Interviewer: The binder covers a patch of helices, strands and loops on nicotinamide N-methyltransferase from Rhabditomorpha.

The target sequence is: MTGTTENDNTGEDEKPKDEECAAIEHKDKFNPTAYLNSFYKTASEDTAMQIVLFFLPGILYRLPQKVRSVLDLGAGPTVYLPISLRDRAENIYTSDYAPANRDTLINWIEDKSDFDWDNVCSWIANIEASMETGKQMQNKTRKLMRAVLDVNVHESPVVQSIVWKENEQVQVPDKFQVVSTVFCLEYSCETLEAYFRAVRSACSLIDEGGILIQGGVLDATTYNFGGKTFRCHRLKQAHIIESLKANGMATTAEQGYKFITHDDIFLLVSKKL

The starting minibinder is: MNEEQKLFFLEKAVSTAKQLLGESETSVIASKDGVEEYYSNADNLEEFAKKDSVTMKFKGPDVTIIYTIGDDGVQVKHQ

The two are predicted to dock like this:
Amino acid sequence: MTGTTENDNTGEDEKPKDEECAAIEHKDKFNPTAYLNSFYKTASEDTAMQIVLFFLPGILYRLPQKVRSVLDLGAGPTVYLPISLRDRAENIYTSDYAPANRDTLINWIEDKSDFDWDNVCSWIANIEASMETGKQMQNKTRKLMRAVLDVNVHESPVVQSIVWKENEQVQVPDKFQVVSTVFCLEYSCETLEAYFRAVRSACSLIDEGGILIQGGVLDATTYNFGGKTFRCHRLKQAHIIESLKANGMATTAEQGYKFITHDDIFLLVSKKL
Amino acid sequence: MNEEQKLFFLEKAVSTAKQLLGESETSVIASKDGVEEYYSNADNLEEFAKKDSVTMKFKGPDVTIIYTIGDDGVQVKHQ
């Protein structure tokens, strides 16, 4: 199933067909407002975001109590992962392929965002049994944001440029203690070969002894929002295991690997061997 | 949360604990109207969803995972 709309009844209003987009068109056709409104506006509904947030505690407790550097690789316009790491991370770097997403991230960092993160923050706070308000959680997180990066997992180097820095003294490391990539790698690719290259790119950013957090959707060939349908790689767990092994990443619990899945949404943690 | 939402998260908690821990020692405290009941398994999730609050403790070899699912929401603790 492609995930686009179908209507075979002649007597009903026809829904407009989505514009069909290749994965590379994320750069120019990604609408951050539509994305956020589609997937993050109402945290009280059963959505992929709620499932990921429910999984995160099981992944995050496997991190060191303090993490010097976190890269959120391909964050899109979202900040739920930095917010979830606000009490562990010392320095957070976020990134995306699409300029519109990078602008949205910068606006949020500068407290100029039109999108209300309070519902997502309430969900996170409940899970943590935290008494913090969404405002307190976001402001704590903003103080940890060091840079916004232009990234392309299909290029070398992966980091193309620094589009925002907290100040001129900020140094962006070549490698990060934790690299997180959620809803990114399978959505940036249309073939298995491209997926393997994207994983290699993500792993190349992981420091010695570092950790990968990866999340996404199994078995999807498209996803849609804002009147657009984007093609993606149909991902299987076997592809994830093979790509991690190829890049010297843990694939067993003894090595430091855990994998959680429900309804084709997955989240994993893997240590670099 | 309503009964349907509570059942959804109870099921996710059991599944997640199994995926993270494998076999675990399970204990459950279910509360309704100030009355607590104790269980040694998580087999009857539909009945648990009718309670005000359910705390499920899954003790694994390296970590214990504690889920509290009830009218006020979801909490997750690792210890």

How do they meet?

Designer: Mainly through the binder's first helix and last strand. All structures here are models, and the binding effects are predicted from them, not measured.

Interviewer: What about Q to L at position 19 with V to I at position 74?

Designer: Binder Q19 touches target I260 and hydrogen-bonds to T261's backbone; V74 touches target F54 and pairs backbones with I127. The predicted effect is strongly negative, with no reliable placement. Leucine cannot make that side-chain hydrogen bond, though either substitution could be responsible.

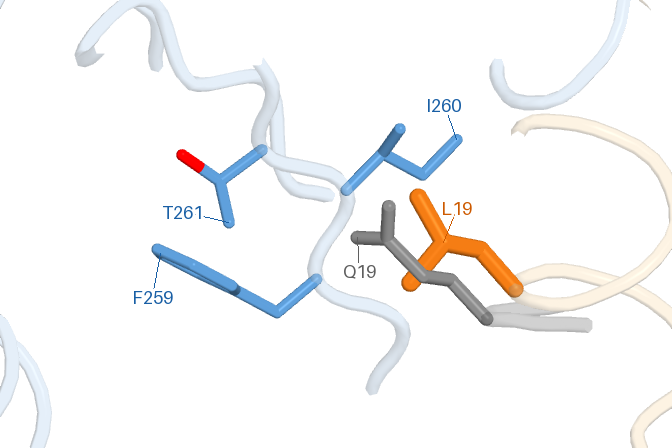
Q to L at position 19 near target F259, I260 and T261, with the old side chain gray, the new orange and target residues blue. Only one of the repeated predictions is pictured each time, with dashes for its possible hydrogen bonds; some don't hold up in repeat predictions, and the text doesn't count them.

Interviewer: And L to I at position 20?

Designer: Binder L20 lies against target G58, K258 and I260, its backbone hydrogen-bonded to K258. This ranks far worse, and the binding mode becomes uncertain. Branching next to the backbone may fit poorly here.

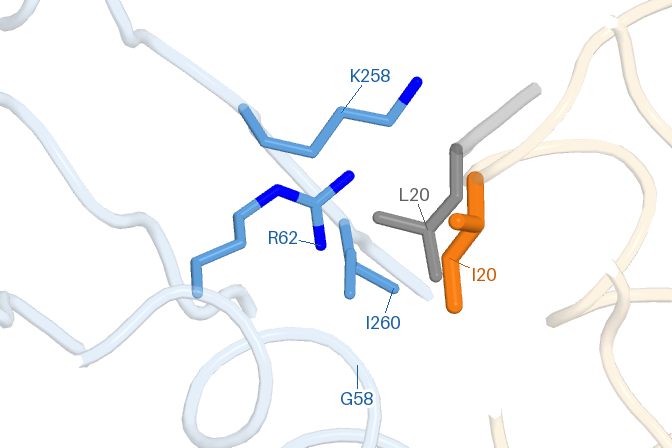
L to I at position 20, with target G58, R62, K258 and I260.

Interviewer: F to M at position 9, plus Y to F at position 67?

Designer: Both original rings touch target F54, and F9 also meets W123. The pair is predicted to be very harmful, leaving no dependable complex. Losing either the ring at 9 or the hydroxyl at 67 might matter.

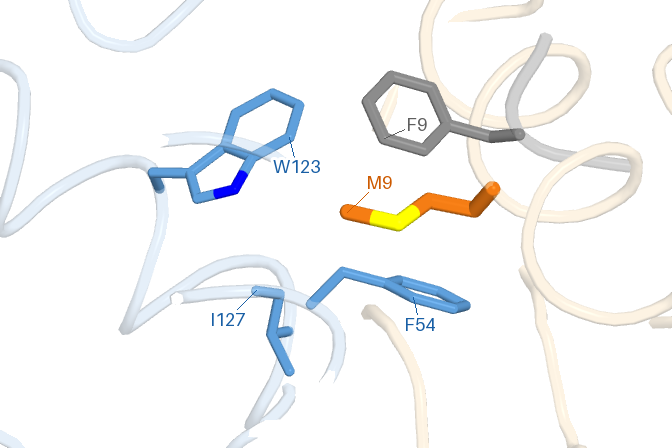
F to M at position 9, with target F54, W123 and I127.

Interviewer: F to W at position 9, with T to I at position 16?

Designer: F9 rests on target F54 and W123, and T16 on I260. The design ranks worse. W9 adds target Q50, I16 shifts to F54 and F55, and binder L20 stops touching K258. The extra bulk may displace the helix.

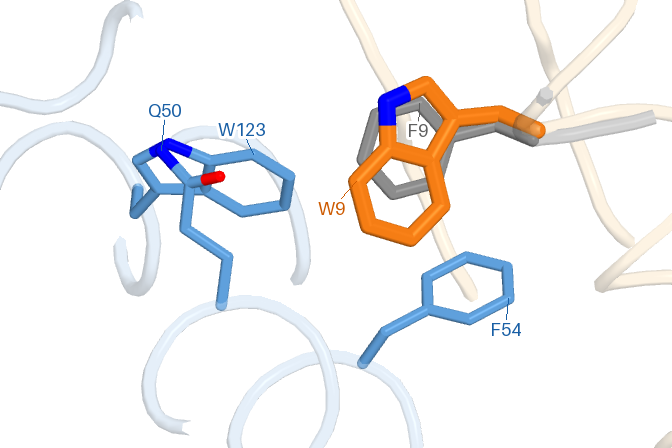
F to W at position 9, with target Q50, F54 and W123.

Interviewer: How does H to W at position 78 fare?

Designer: Binder H78 sits against target P57, G58 and Y61. The predicted effect is sharply negative, and no convincing arrangement emerges. Tryptophan is probably too large for this spot.

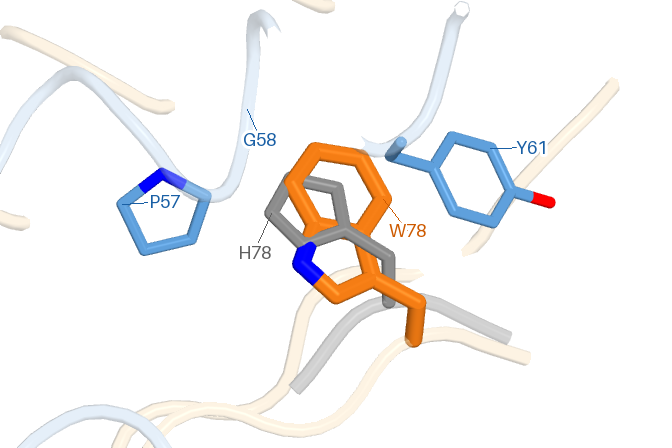
H to W at position 78, with target P57, G58 and Y61.

Interviewer: L to K at position 20, and D to P at position 72?

Designer: L20 contacts target G58, K258 and I260, while D72 grazes N126. This ranks much worse, without a trustworthy docking. Lysine near target K258 and R62 could be repelled, or proline could distort the binder's loop.

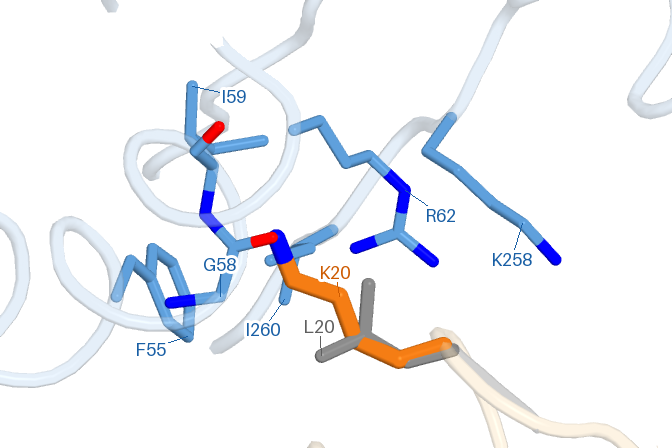
L to K at position 20, overlaid on the earlier design's pose, with target F55, G58, I59, R62, K258 and I260.

Interviewer: T to V at position 16, with V to A at position 74?

Designer: T16 touches target I260; V74 meets F54 and bonds to I127's backbone. Together they are predicted to be very harmful, and the placement is unresolved. Alanine may leave a gap beside F54, though the lost threonine hydroxyl could also count.

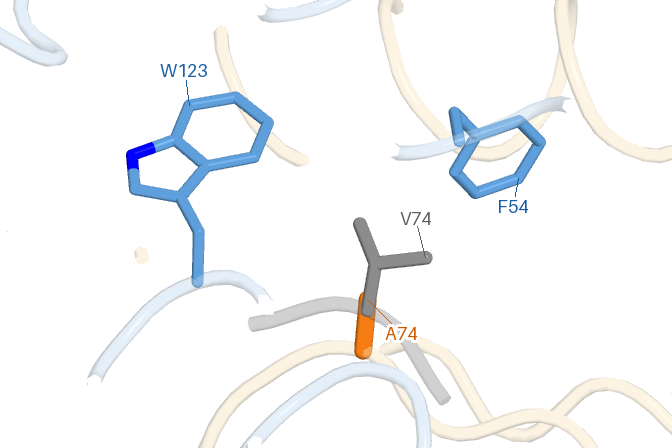
V to A at position 74, with target F54 and W123.

Interviewer: Q to S at position 5, and V to P at position 76?

Designer: Q5 only brushes target S44; V76 touches P57 and pairs backbones with I127. The design ranks far worse and has no credible docked structure. Proline lacks a backbone NH, so it plausibly disrupts the pairing.

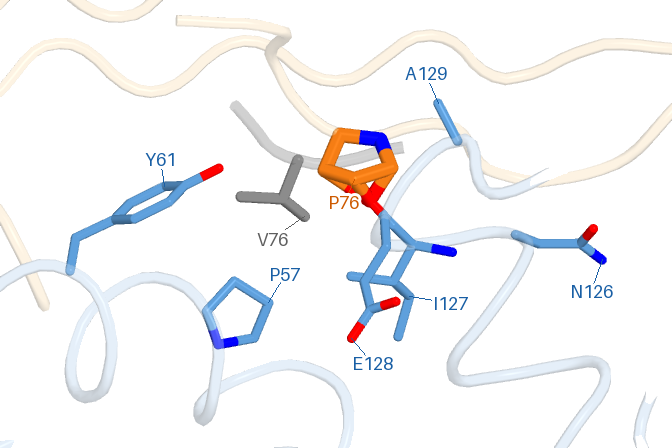
V to P at position 76, with target P57, Y61, N126, I127, E128 and A129.

Interviewer: V to T at position 63, with Q to E at position 75?

Designer: V63 leans on target Y61, and Q75 on A129. The predicted effect is strongly negative. T63 hardly reaches Y61, while E75 still meets A129. Weaker packing or a negative charge near target E128 might contribute.

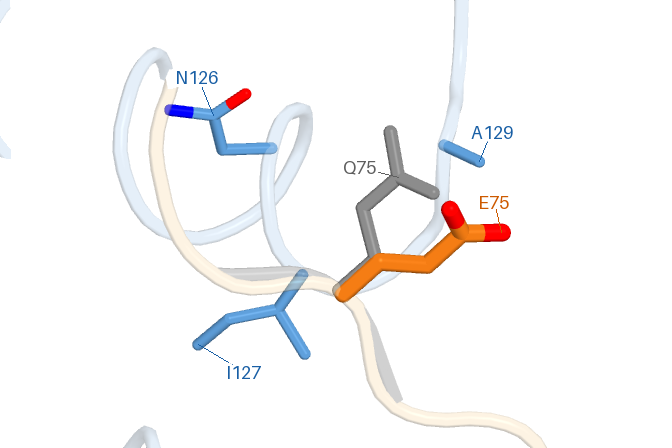
Q to E at position 75, with target N126, I127 and A129.

Interviewer: L to M at position 20, and V to A at position 63?

Designer: L20 touches target G58, K258 and I260, and V63 touches Y61. This is predicted to be harmful. M20 keeps leucine's contacts, but A63 has no consistent partner, and binder F8 loses target D46. Leaving Y61 less covered is a plausible cost.

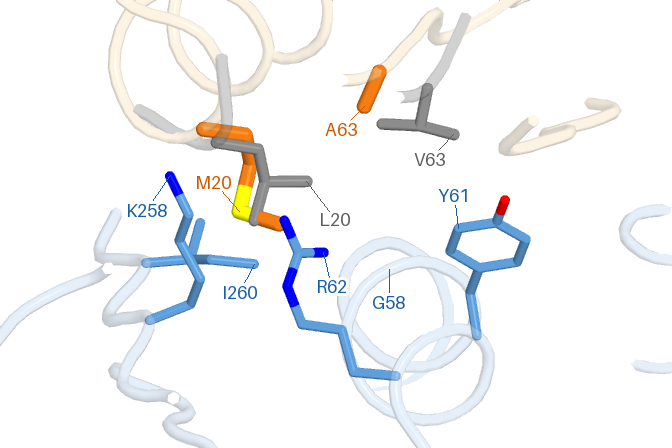
L to M at position 20 and V to A at position 63, with target G58, Y61, R62, K258 and I260.

Interviewer: Q to R at position 75, with V to I at position 76?

Designer: Q75 touches target A129; V76 meets P57 and bonds to I127's backbone. The design ranks better and becomes the parent sequence. R75 stays on A129, while I76 keeps valine's contacts and also reaches target F54. Fuller hydrophobic packing may help, but arginine's share is unknown.

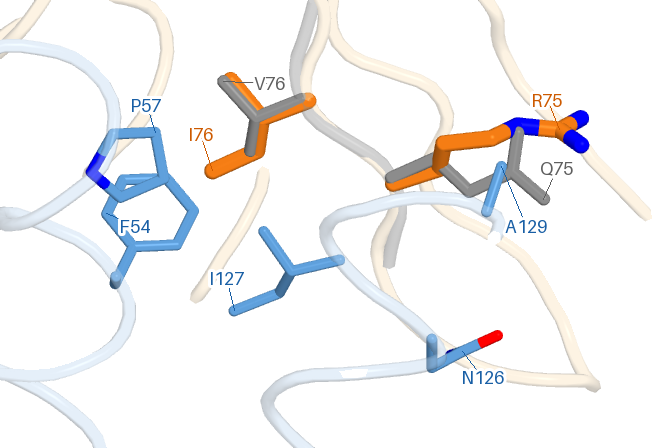
V to I at position 76 and Q to R at position 75, with target F54, P57, N126, I127 and A129.

Interviewer: F to L at position 9, and L to V at position 20?

Designer: F9 contacts target F54 and W123; L20 contacts K258 and I260. The predicted effect is heavily negative, with no settled binding mode. Valine branches early, like the isoleucine tried at 20, but the missing ring at 9 could matter too.

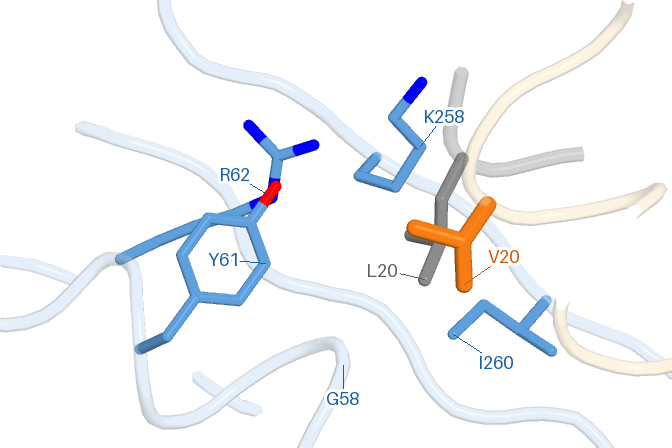
L to V at position 20, with target G58, Y61, R62, K258 and I260.

Interviewer: F to K at position 8, with S to L at position 15?

Designer: F8 lies against target D46 and I51, and S15 skims H262. The pair is predicted to be helpful, and both enter the parent sequence. K8 forms salt bridges with target E45 and D46, and binder K12 hydrogen-bonds to E45's backbone. L15 remains peripheral. Charge pairing is the likelier explanation, though it is not isolated.

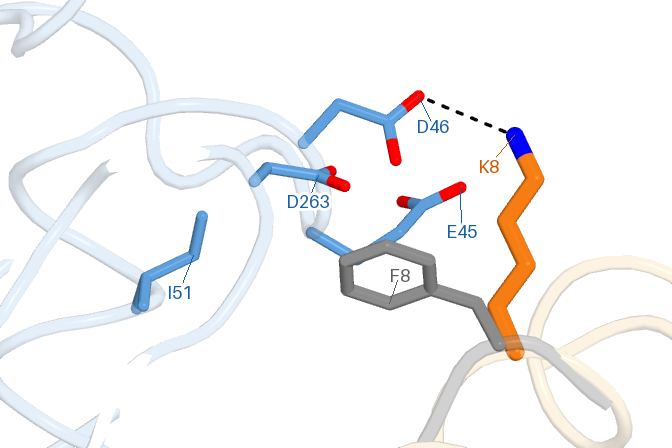
F to K at position 8, with target E45, D46, I51 and D263.

Interviewer: V to E at position 63?

Designer: V63 rests on target Y61. The predicted effect is positive, so this joins the parent sequence. E63 keeps Y61 and forms a salt bridge with target R62, while binder H78 gains a hydrogen bond to G58's backbone. Unlike threonine or alanine, glutamate seems able to cover the ring and reach the charge.

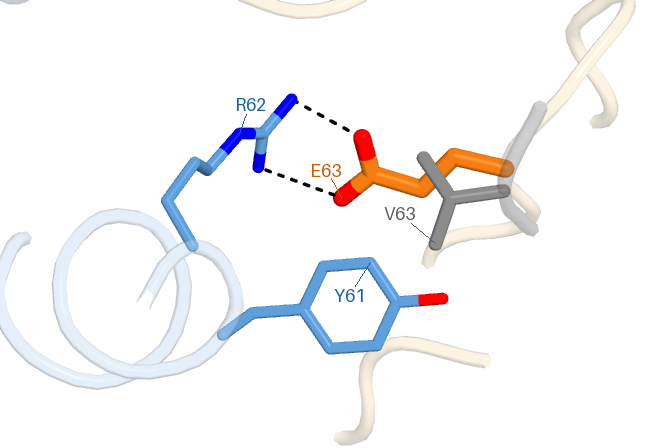
V to E at position 63, with target Y61 and R62.

Interviewer: A to Q at position 13, with L to F at position 15?

Designer: A13 lightly touches target F54, as L15 does H262. This ranks far worse, and the model cannot place the binder reliably. Both replacements are larger, so crowding is possible.

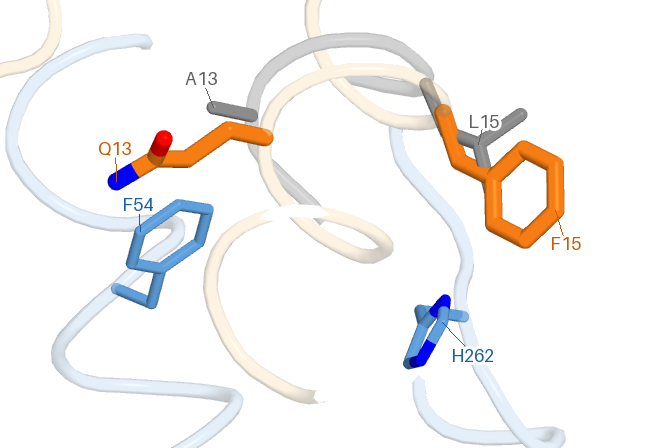
L to F at position 15 and A to Q at position 13, with target F54 and H262.

Interviewer: L to T at position 15, and Y to I at position 67?

Designer: L15 grazes target H262, and Y67 lies on F54. These are predicted to be very harmful. T15 only brushes target T261 and H262, and I67 makes no lasting contact. Losing the ring against F54 may explain it, though threonine also favors helices less than leucine.

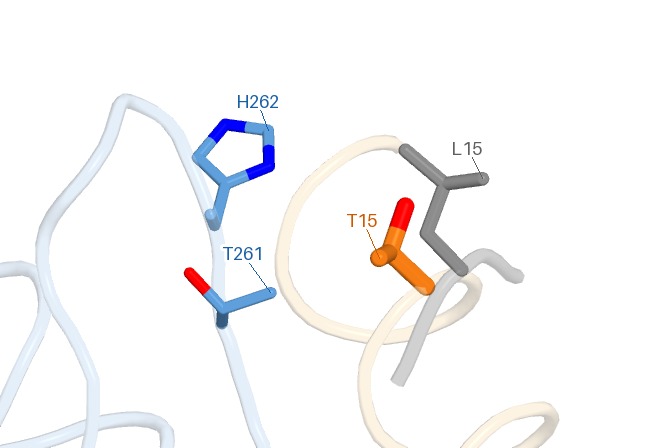
L to T at position 15, with target T261 and H262.

Interviewer: Which design comes out best overall?

Designer: The one carrying K8, L15, E63, R75 and I76. It ranks far better than the start, with a confidently modelled interface.

Its sequence is: MNEEQKLKFLEKAVLTAKQLLGESETSVIASKDGVEEYYSNADNLEEFAKKDSVTMKFKGPDETIIYTIGDDGVRIKHQ

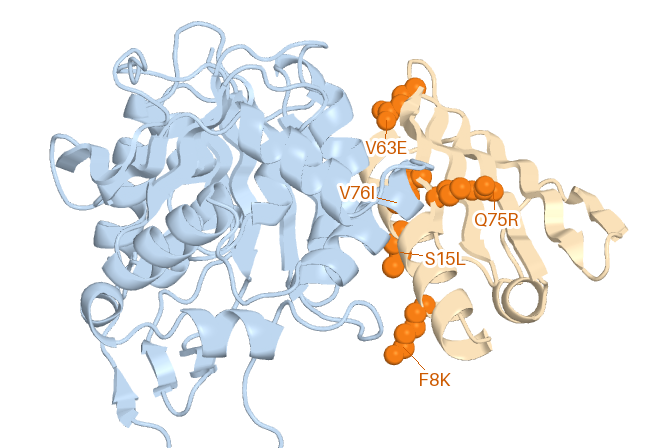
The final complex, with the target pale blue, the binder pale orange and side chains that differ from the start as orange spheres.

Interviewer: What does this target want from a binder?

Designer: The predictions favor surrounding target F54 with aromatic F9 and Y67 and aliphatic V74 and I76, the latter two pairing backbones with target I127. They favor binder T16, Q19 and L20 against target I260, a modest ring at 78, and glutamate at 63 for target Y61 and R62. Lysine suits the acidic loop, although in the final model it is binder K12, not K8, that bridges to target D46.

The clearest things to avoid are isoleucine at 20 and tryptophan at 78, each tested alone. Paired substitutions also argue, less certainly, against proline in the pairing strand, short side chains at 63, and removing the rings that face target F54.